Engineer: How does a nanobody grip a mostly helical surface where small hydrophobic patches lie among charged side chains? The target is a coiled coil domain-containing protein from a Saprospirales bacterium.

Target: MDRDEFKSKAKKQINELFDRIEELEKKQEEVKHTADKKYEEQLKKLKEEKSMLKKRYEELEDVAEERWDEARDAFNKSADSFQKGFNELASIVRL

Starting nanobody: QVQLVESGGGLVQAGGSLRLSCTASGRTSGINALAWFRQAPGKERDRVSAIFPYDDSTWYHDSVKGRFTISRDNAKNTVYLQMNSLKPEDTAVYYCAAAVEISSRWGDLKTYWGQGTQVTVSS

In silico complex, binder last:
């Protein structure tokens, strides 16, 4: 996958993420009686990871060719961590 | 597909202890949460405790906090509920539940349930 294709897919992934978080927050307001404290703690962590993922994406746009693999791997690692955190948040709401 | 099988229920006197087990089989790599629920006759199914494999964090309903402990053995795909200082109010059918990824889309989960195991606490 070339750099431009990777950047395009990464941006689409980030945009989908914003939509999914908004959807999940709306669903949590509707149920109100789930583990609210656990949810709030996890949501706070997820918002911090969101900021890190955005930073890693911005690094992809500015990185020199010889450091591309390192920047790509850092973004992928951050995206994977965020996805696991999002799935945990979703499971708190579902269960 | 994930299958969940509970065991360890029974009859116990108030103040006693029981340990429930739930073993998962099938496509267990996608499990994002494991939980215990309980349902007493004529009541809704209530969440008792949960454990989240990503970070092993836990949650407990206030009515069981300090008395019940959830844990898991990842190698055996098993979650446990250690129930101490049991009260008659803990009498219920206890169900194991798992939230499992069903696609690569973020947050696309399905809940799987076990058959339940009866816990009866006599006064």

Analyst: It has to cover nonpolar atoms without stranding charges. All structures and binding effects here are computed predictions, with no laboratory measurement behind them. Numbering runs sequentially along each chain, and edits always refer to the nanobody.

Engineer: What about Y54L in CDR2, with A99V and K110E in CDR3?

Analyst: Predicted binding is stronger, and this variant becomes the current lead. Position 54 gives up a hydrogen bond to target S81 and contact with G85, keeps K84 and adds E88. V99 meets target S91 and L95, as alanine did. E110 forms a salt bridge with target R94, which the like-charged lysine only grazed. No single edit can take the credit.

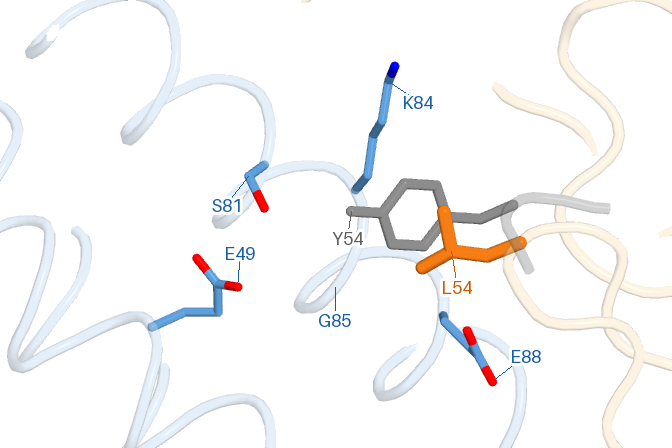
Y54L near target S81, K84, G85 and E88, with the old side chain gray, the new one orange and target residues blue. Dashes in these pictures mark polar contacts in a single prediction; the text follows the consensus of the predictions, so the two can differ.

Engineer: What does E110Y do to that lead?

Analyst: Predicted binding is about the same, so E110 stays. Tyrosine loses the salt bridge and hardly reaches target R94, which suggests the charge pair is dispensable.

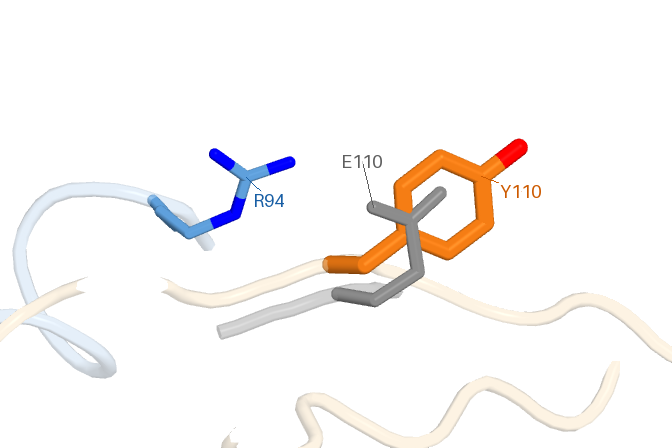
E110Y beside target R94.

Engineer: And E110P?

Analyst: It is predicted to destabilize the complex severely, leaving no reliable binding pose. Since tyrosine also loses the bridge to target R94, the likelier cause is proline's ring, which restricts the backbone and removes its amide hydrogen.

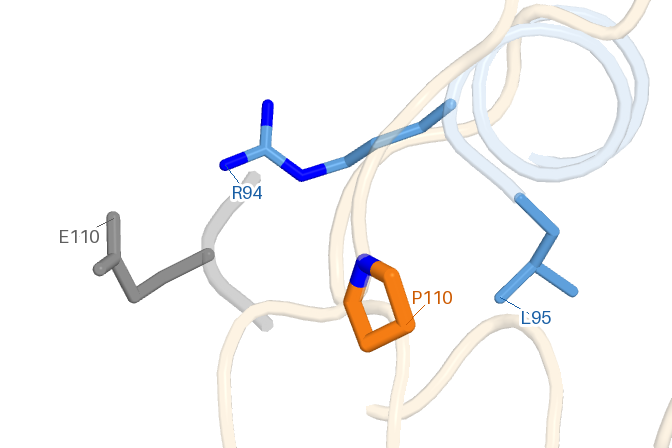
E110P overlaid on the lead's pose, near target R94 and L95.

Engineer: How does A50L in CDR2 fare?

Analyst: Predicted binding holds level, and A50 stays. Leucine rests against target L95, which alanine only brushed, but binder F52 loses its contact there. One hydrophobic contact may simply replace another.

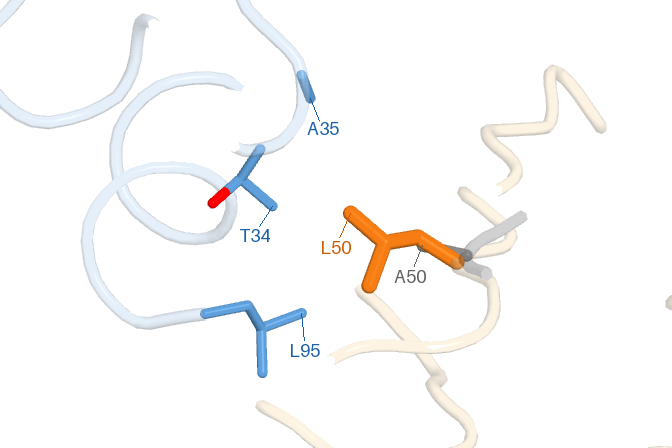
A50L with target T34, A35 and L95.

Engineer: What about S104Y in CDR3?

Analyst: There is no appreciable change in predicted binding, and the edit is left out. A backbone hydrogen bond to target Q83 disappears, and the ring finds almost nothing to touch.

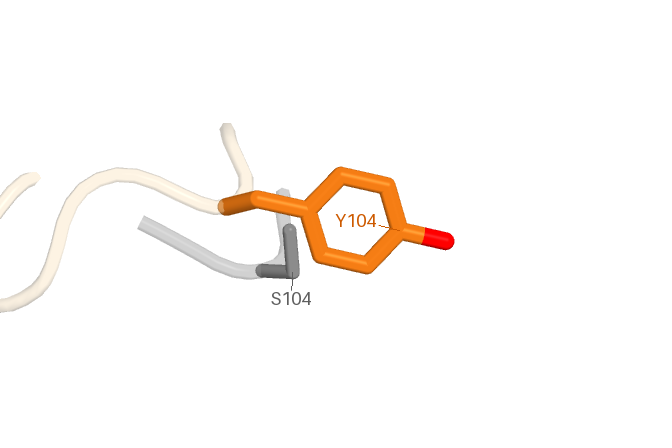
S104Y, with no target residue close enough to draw.

Engineer: And S57Y in CDR2?

Analyst: Predicted binding is similar, so serine remains. Its hydrogen bond to target K38 gives way to tyrosine lying against that residue. Lysine has a hydrocarbon stem beneath its charged tip, which may let it accept either partner.

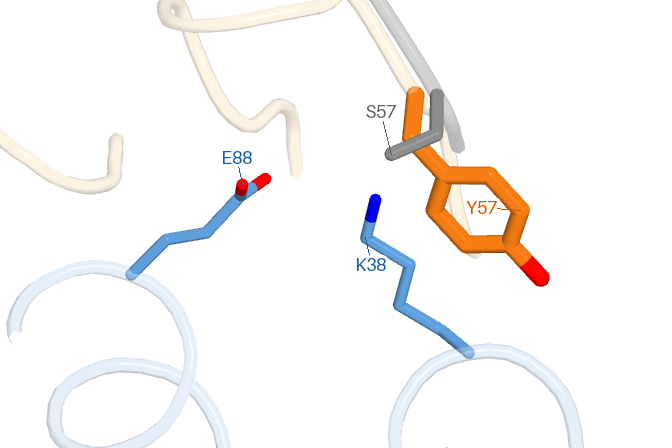
S57Y beside target K38 and E88.

Engineer: What happens with L54R?

Analyst: The complex is predicted to be about as stable, and L54 stays. Arginine keeps leucine's contact with target K84, forms salt bridges with E49 and E88, and hydrogen-bonds to the S81 backbone. The cost of stripping water from those charges may cancel the gain.

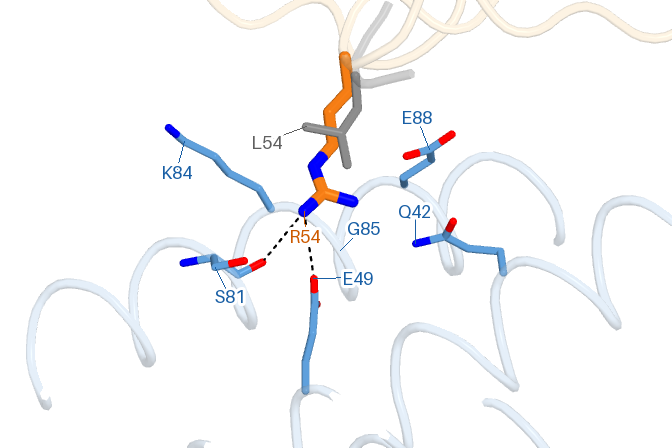
L54R among target E49, S81, K84 and E88.

Engineer: What about W106K in CDR3?

Analyst: This edit is predicted to stabilize the complex and joins the current lead. Tryptophan lay against target L17, Q83 and F86, whereas lysine keeps only Q83. The backbone hydrogen bond to target R20 passes from binder position 106 to G107, which lets go of N87. The loop may settle better without the bulky ring, but the contacts alone don't explain the gain.

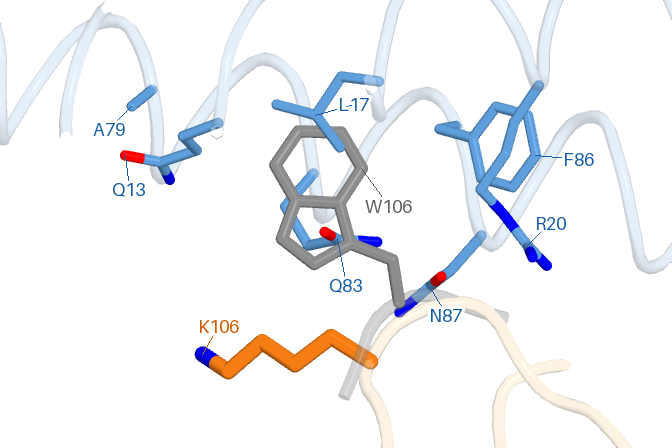
W106K near target L17, R20, Q83 and F86.

Engineer: And L54T on this lead?

Analyst: Predicted binding is weaker, so it is dropped. Threonine loses leucine's contact with target K84 and scarcely reaches E88. The salt bridge from binder D55 to target K45 also goes, as does the bond from binder S57 to target E88. Threonine may be too short to span the gap that leucine and arginine both cross.

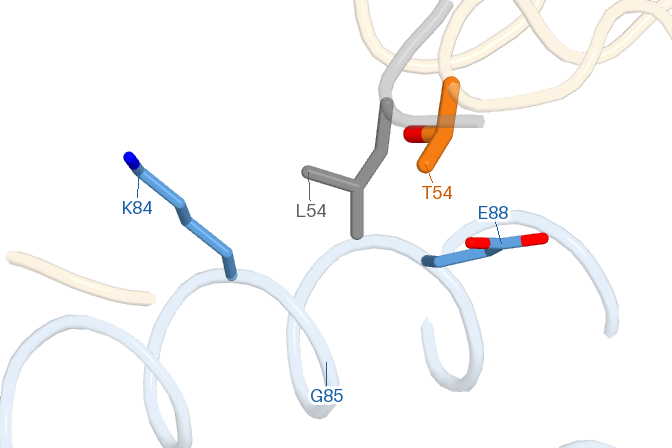
L54T beside target K84, G85 and E88.

Engineer: What does S57T do?

Analyst: It leaves predicted binding essentially unchanged and is not adopted. Threonine's hydroxyl keeps the hydrogen bond to target K38 but loses the one to E88, which appears to matter little.

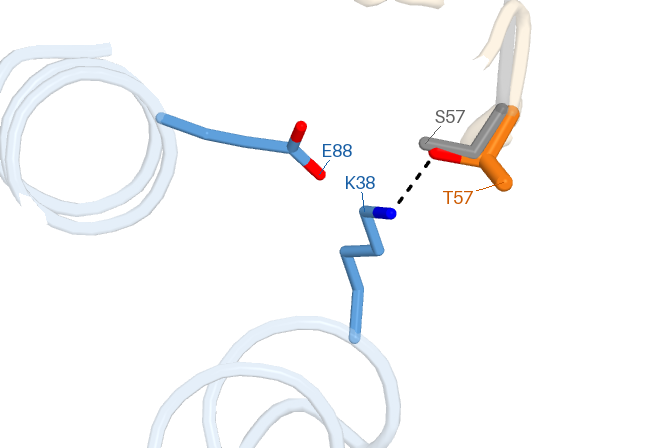
S57T with target K38 and E88.

Engineer: How about A33S in CDR1, together with A50E and L109Y?

Analyst: Predicted binding is far weaker, with no trustworthy pose. In the lead, both alanines sit at the edge of target L95, while binder L109 touches target A90 and bonds through its backbone to R94. A charge beside L95 or a bulky ring beside A90 could be costly, but the edits can't be separated.

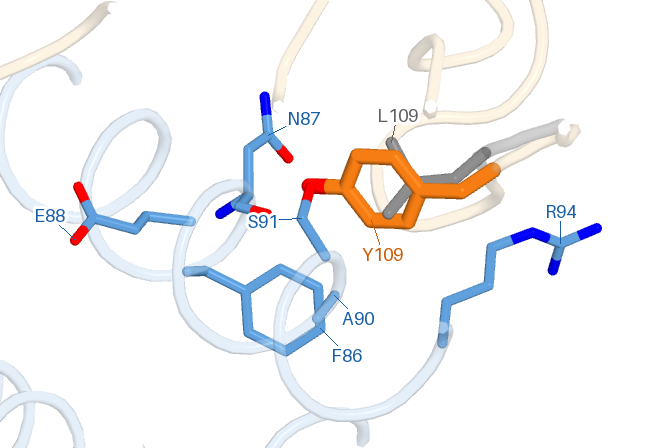
L109Y overlaid on the lead's pose, near target N87, A90, S91 and R94.

Engineer: What about L54Y, D55S and K106W together?

Analyst: They are predicted to destabilize the complex, so the lead stands. Y54 regains hydrogen bonding to target S81, and W106 spreads over target Q13, L17, F82, Q83 and F86. S55 replaces an unfavorable approach to target E88 with hydrogen bonds, but forfeits the K45 salt bridge. Undoing W106K plausibly contributes, though it isn't isolated here. A richer set of contacts need not mean stronger predicted binding.

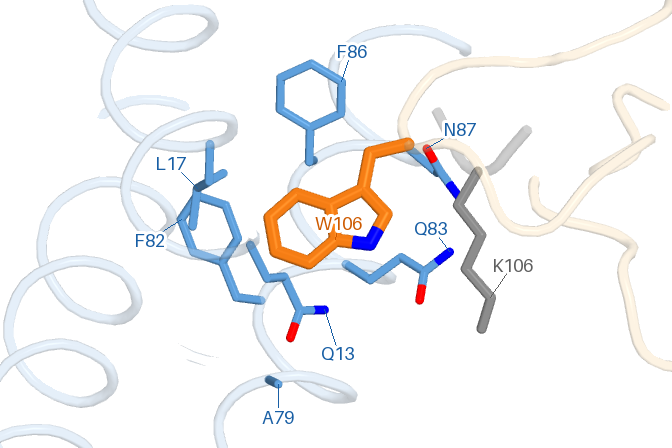
K106W with target Q13, L17, F82, Q83 and F86.

Engineer: And A35Q in the binder's CDR1?

Analyst: Predicted binding falls sharply, and no dependable pose emerges. The alanine sits directly against target L95, where a longer, polar glutamine probably lacks both room and hydrogen-bond partners.

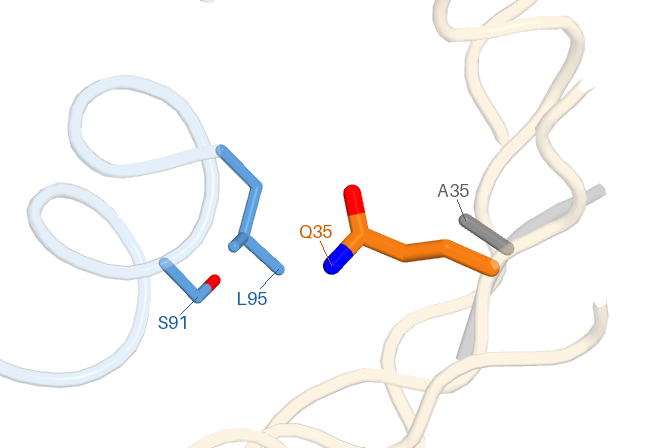
A35Q near target S91 and L95.

Engineer: What does A33L do?

Analyst: Predicted binding is weaker, and the edit is discarded. Leucine presses on target S91 and L95, which alanine only skimmed. Binder A50 gains contact with L95, but binder A35 and V99 lose theirs. The branched side chain may fit this space awkwardly.

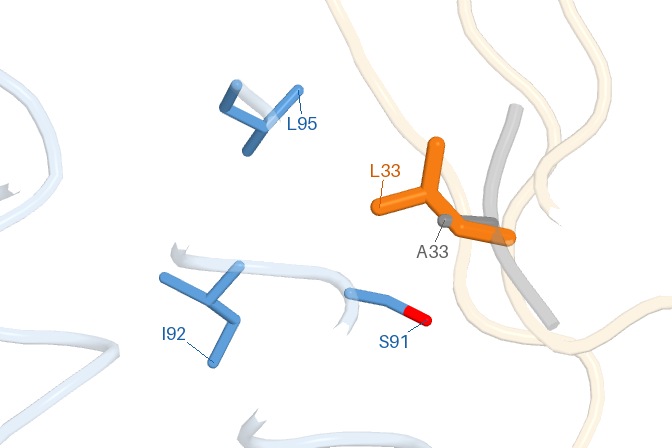
A33L with target S91, I92 and L95.

Engineer: What about A33H, L54Y and G107Q?

Analyst: The combination is predicted to destabilize the complex greatly, and its pose is unresolved. Histidine might crowd target L95, tyrosine replaces the leucine on target K84, and glutamine might strain the glycine backbone that bonds to target R20. Any of them could be responsible.

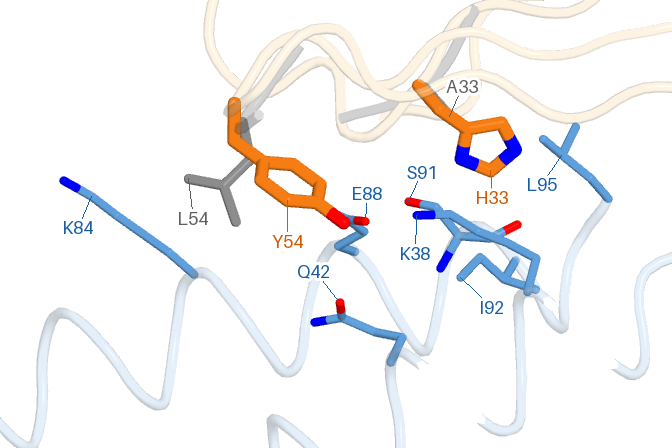
L54Y and A33H overlaid on the lead's pose, near target K84, E88, S91 and L95.

Engineer: And A33M?

Analyst: Predicted binding is stronger, making this variant the current lead. Methionine reaches target S91 and L95 where alanine barely did, and shifts the neighboring contacts much as leucine does. This time, though, binder W59 also closes on target L95, and binder R47 on target T34. The unbranched, flexible chain may fill the space with less strain.

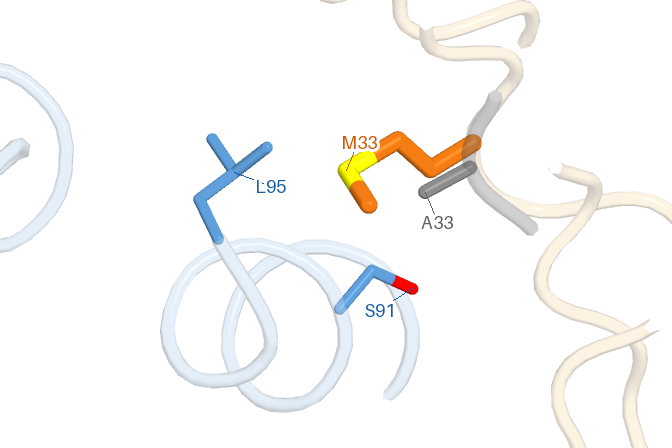
A33M beside target S91 and L95.

Engineer: What happens with T111I in CDR3?

Analyst: Predicted binding is much weaker, with no credible pose. Threonine hydrogen-bonds to target R94 in the lead. Isoleucine has similar branching but more bulk and no hydroxyl, so a small polar group seems important here.

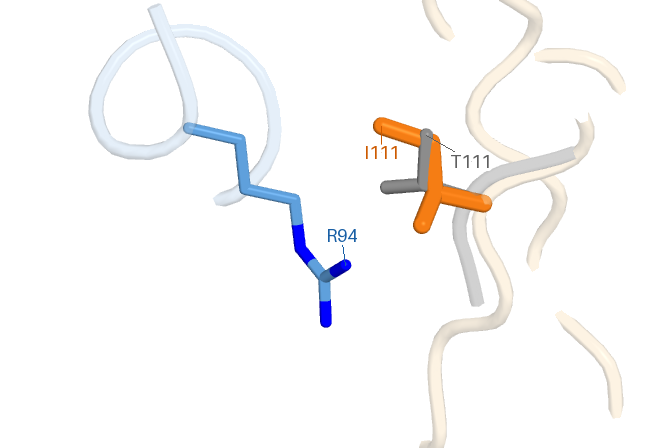
T111I overlaid on the lead's pose, beside target R94.

Engineer: And L109F?

Analyst: It is predicted to destabilize the complex, so leucine stays. Phenylalanine keeps the contacts with target N87 and A90 and the backbone bond to R94, and adds packing against R94. However, binder G107 and D108 lose their hydrogen bond and salt bridge to target R20. The ring may push that part of the loop out of place.

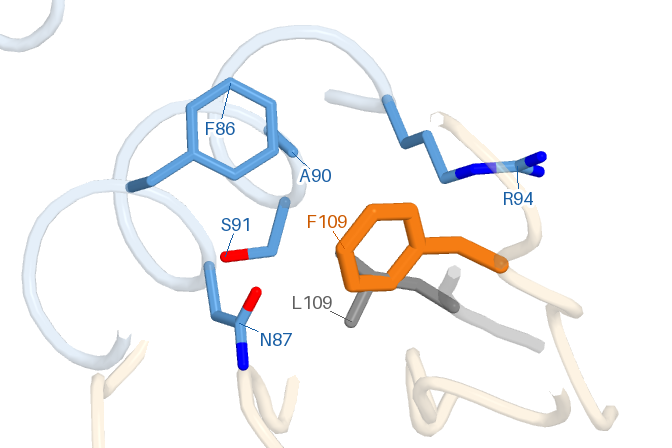
L109F among target N87, A90, S91 and R94.

Engineer: Which design comes out best overall?

Analyst: The one carrying A33M, Y54L, A99V, W106K and K110E. Its predicted binding is far stronger than the starting nanobody's, and its interface is modelled with confidence.

Final nanobody: QVQLVESGGGLVQAGGSLRLSCTASGRTSGINMLAWFRQAPGKERDRVSAIFPLDDSTWYHDSVKGRFTISRDNAKNTVYLQMNSLKPEDTAVYYCAAVVEISSRKGDLETYWGQGTQVTVSS

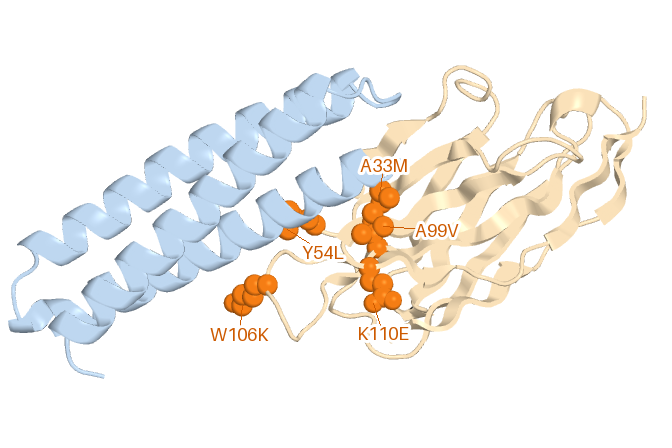
The final complex, with the target pale blue, the binder pale orange and the side chains that differ from the start as orange spheres.

Engineer: So what does this target want from a binder?

Analyst: The predictions favor a close, largely hydrophobic fit around target L95, made by binder M33, F37, R47, A50 and W59, with F52 covering nearby I92. They prefer methionine to alanine or leucine at 33, and alanine to glutamine at 35. Position 54 suits leucine or arginine, long enough to reach target K84.

In CDR3, they favor lysine over tryptophan at 106, leucine over phenylalanine at 109, and threonine at 111 to hydrogen-bond with target R94. Binder G107 and D108 hold target R20, and binder E101 bonds to target N87. Positions 57 and 104 tolerate the edits tried.

The predictions argue against proline at 110, isoleucine at 111 and threonine at 54. They also give little reason to add a salt bridge or aromatic ring for its own sake, especially if it displaces contacts its neighbors already make.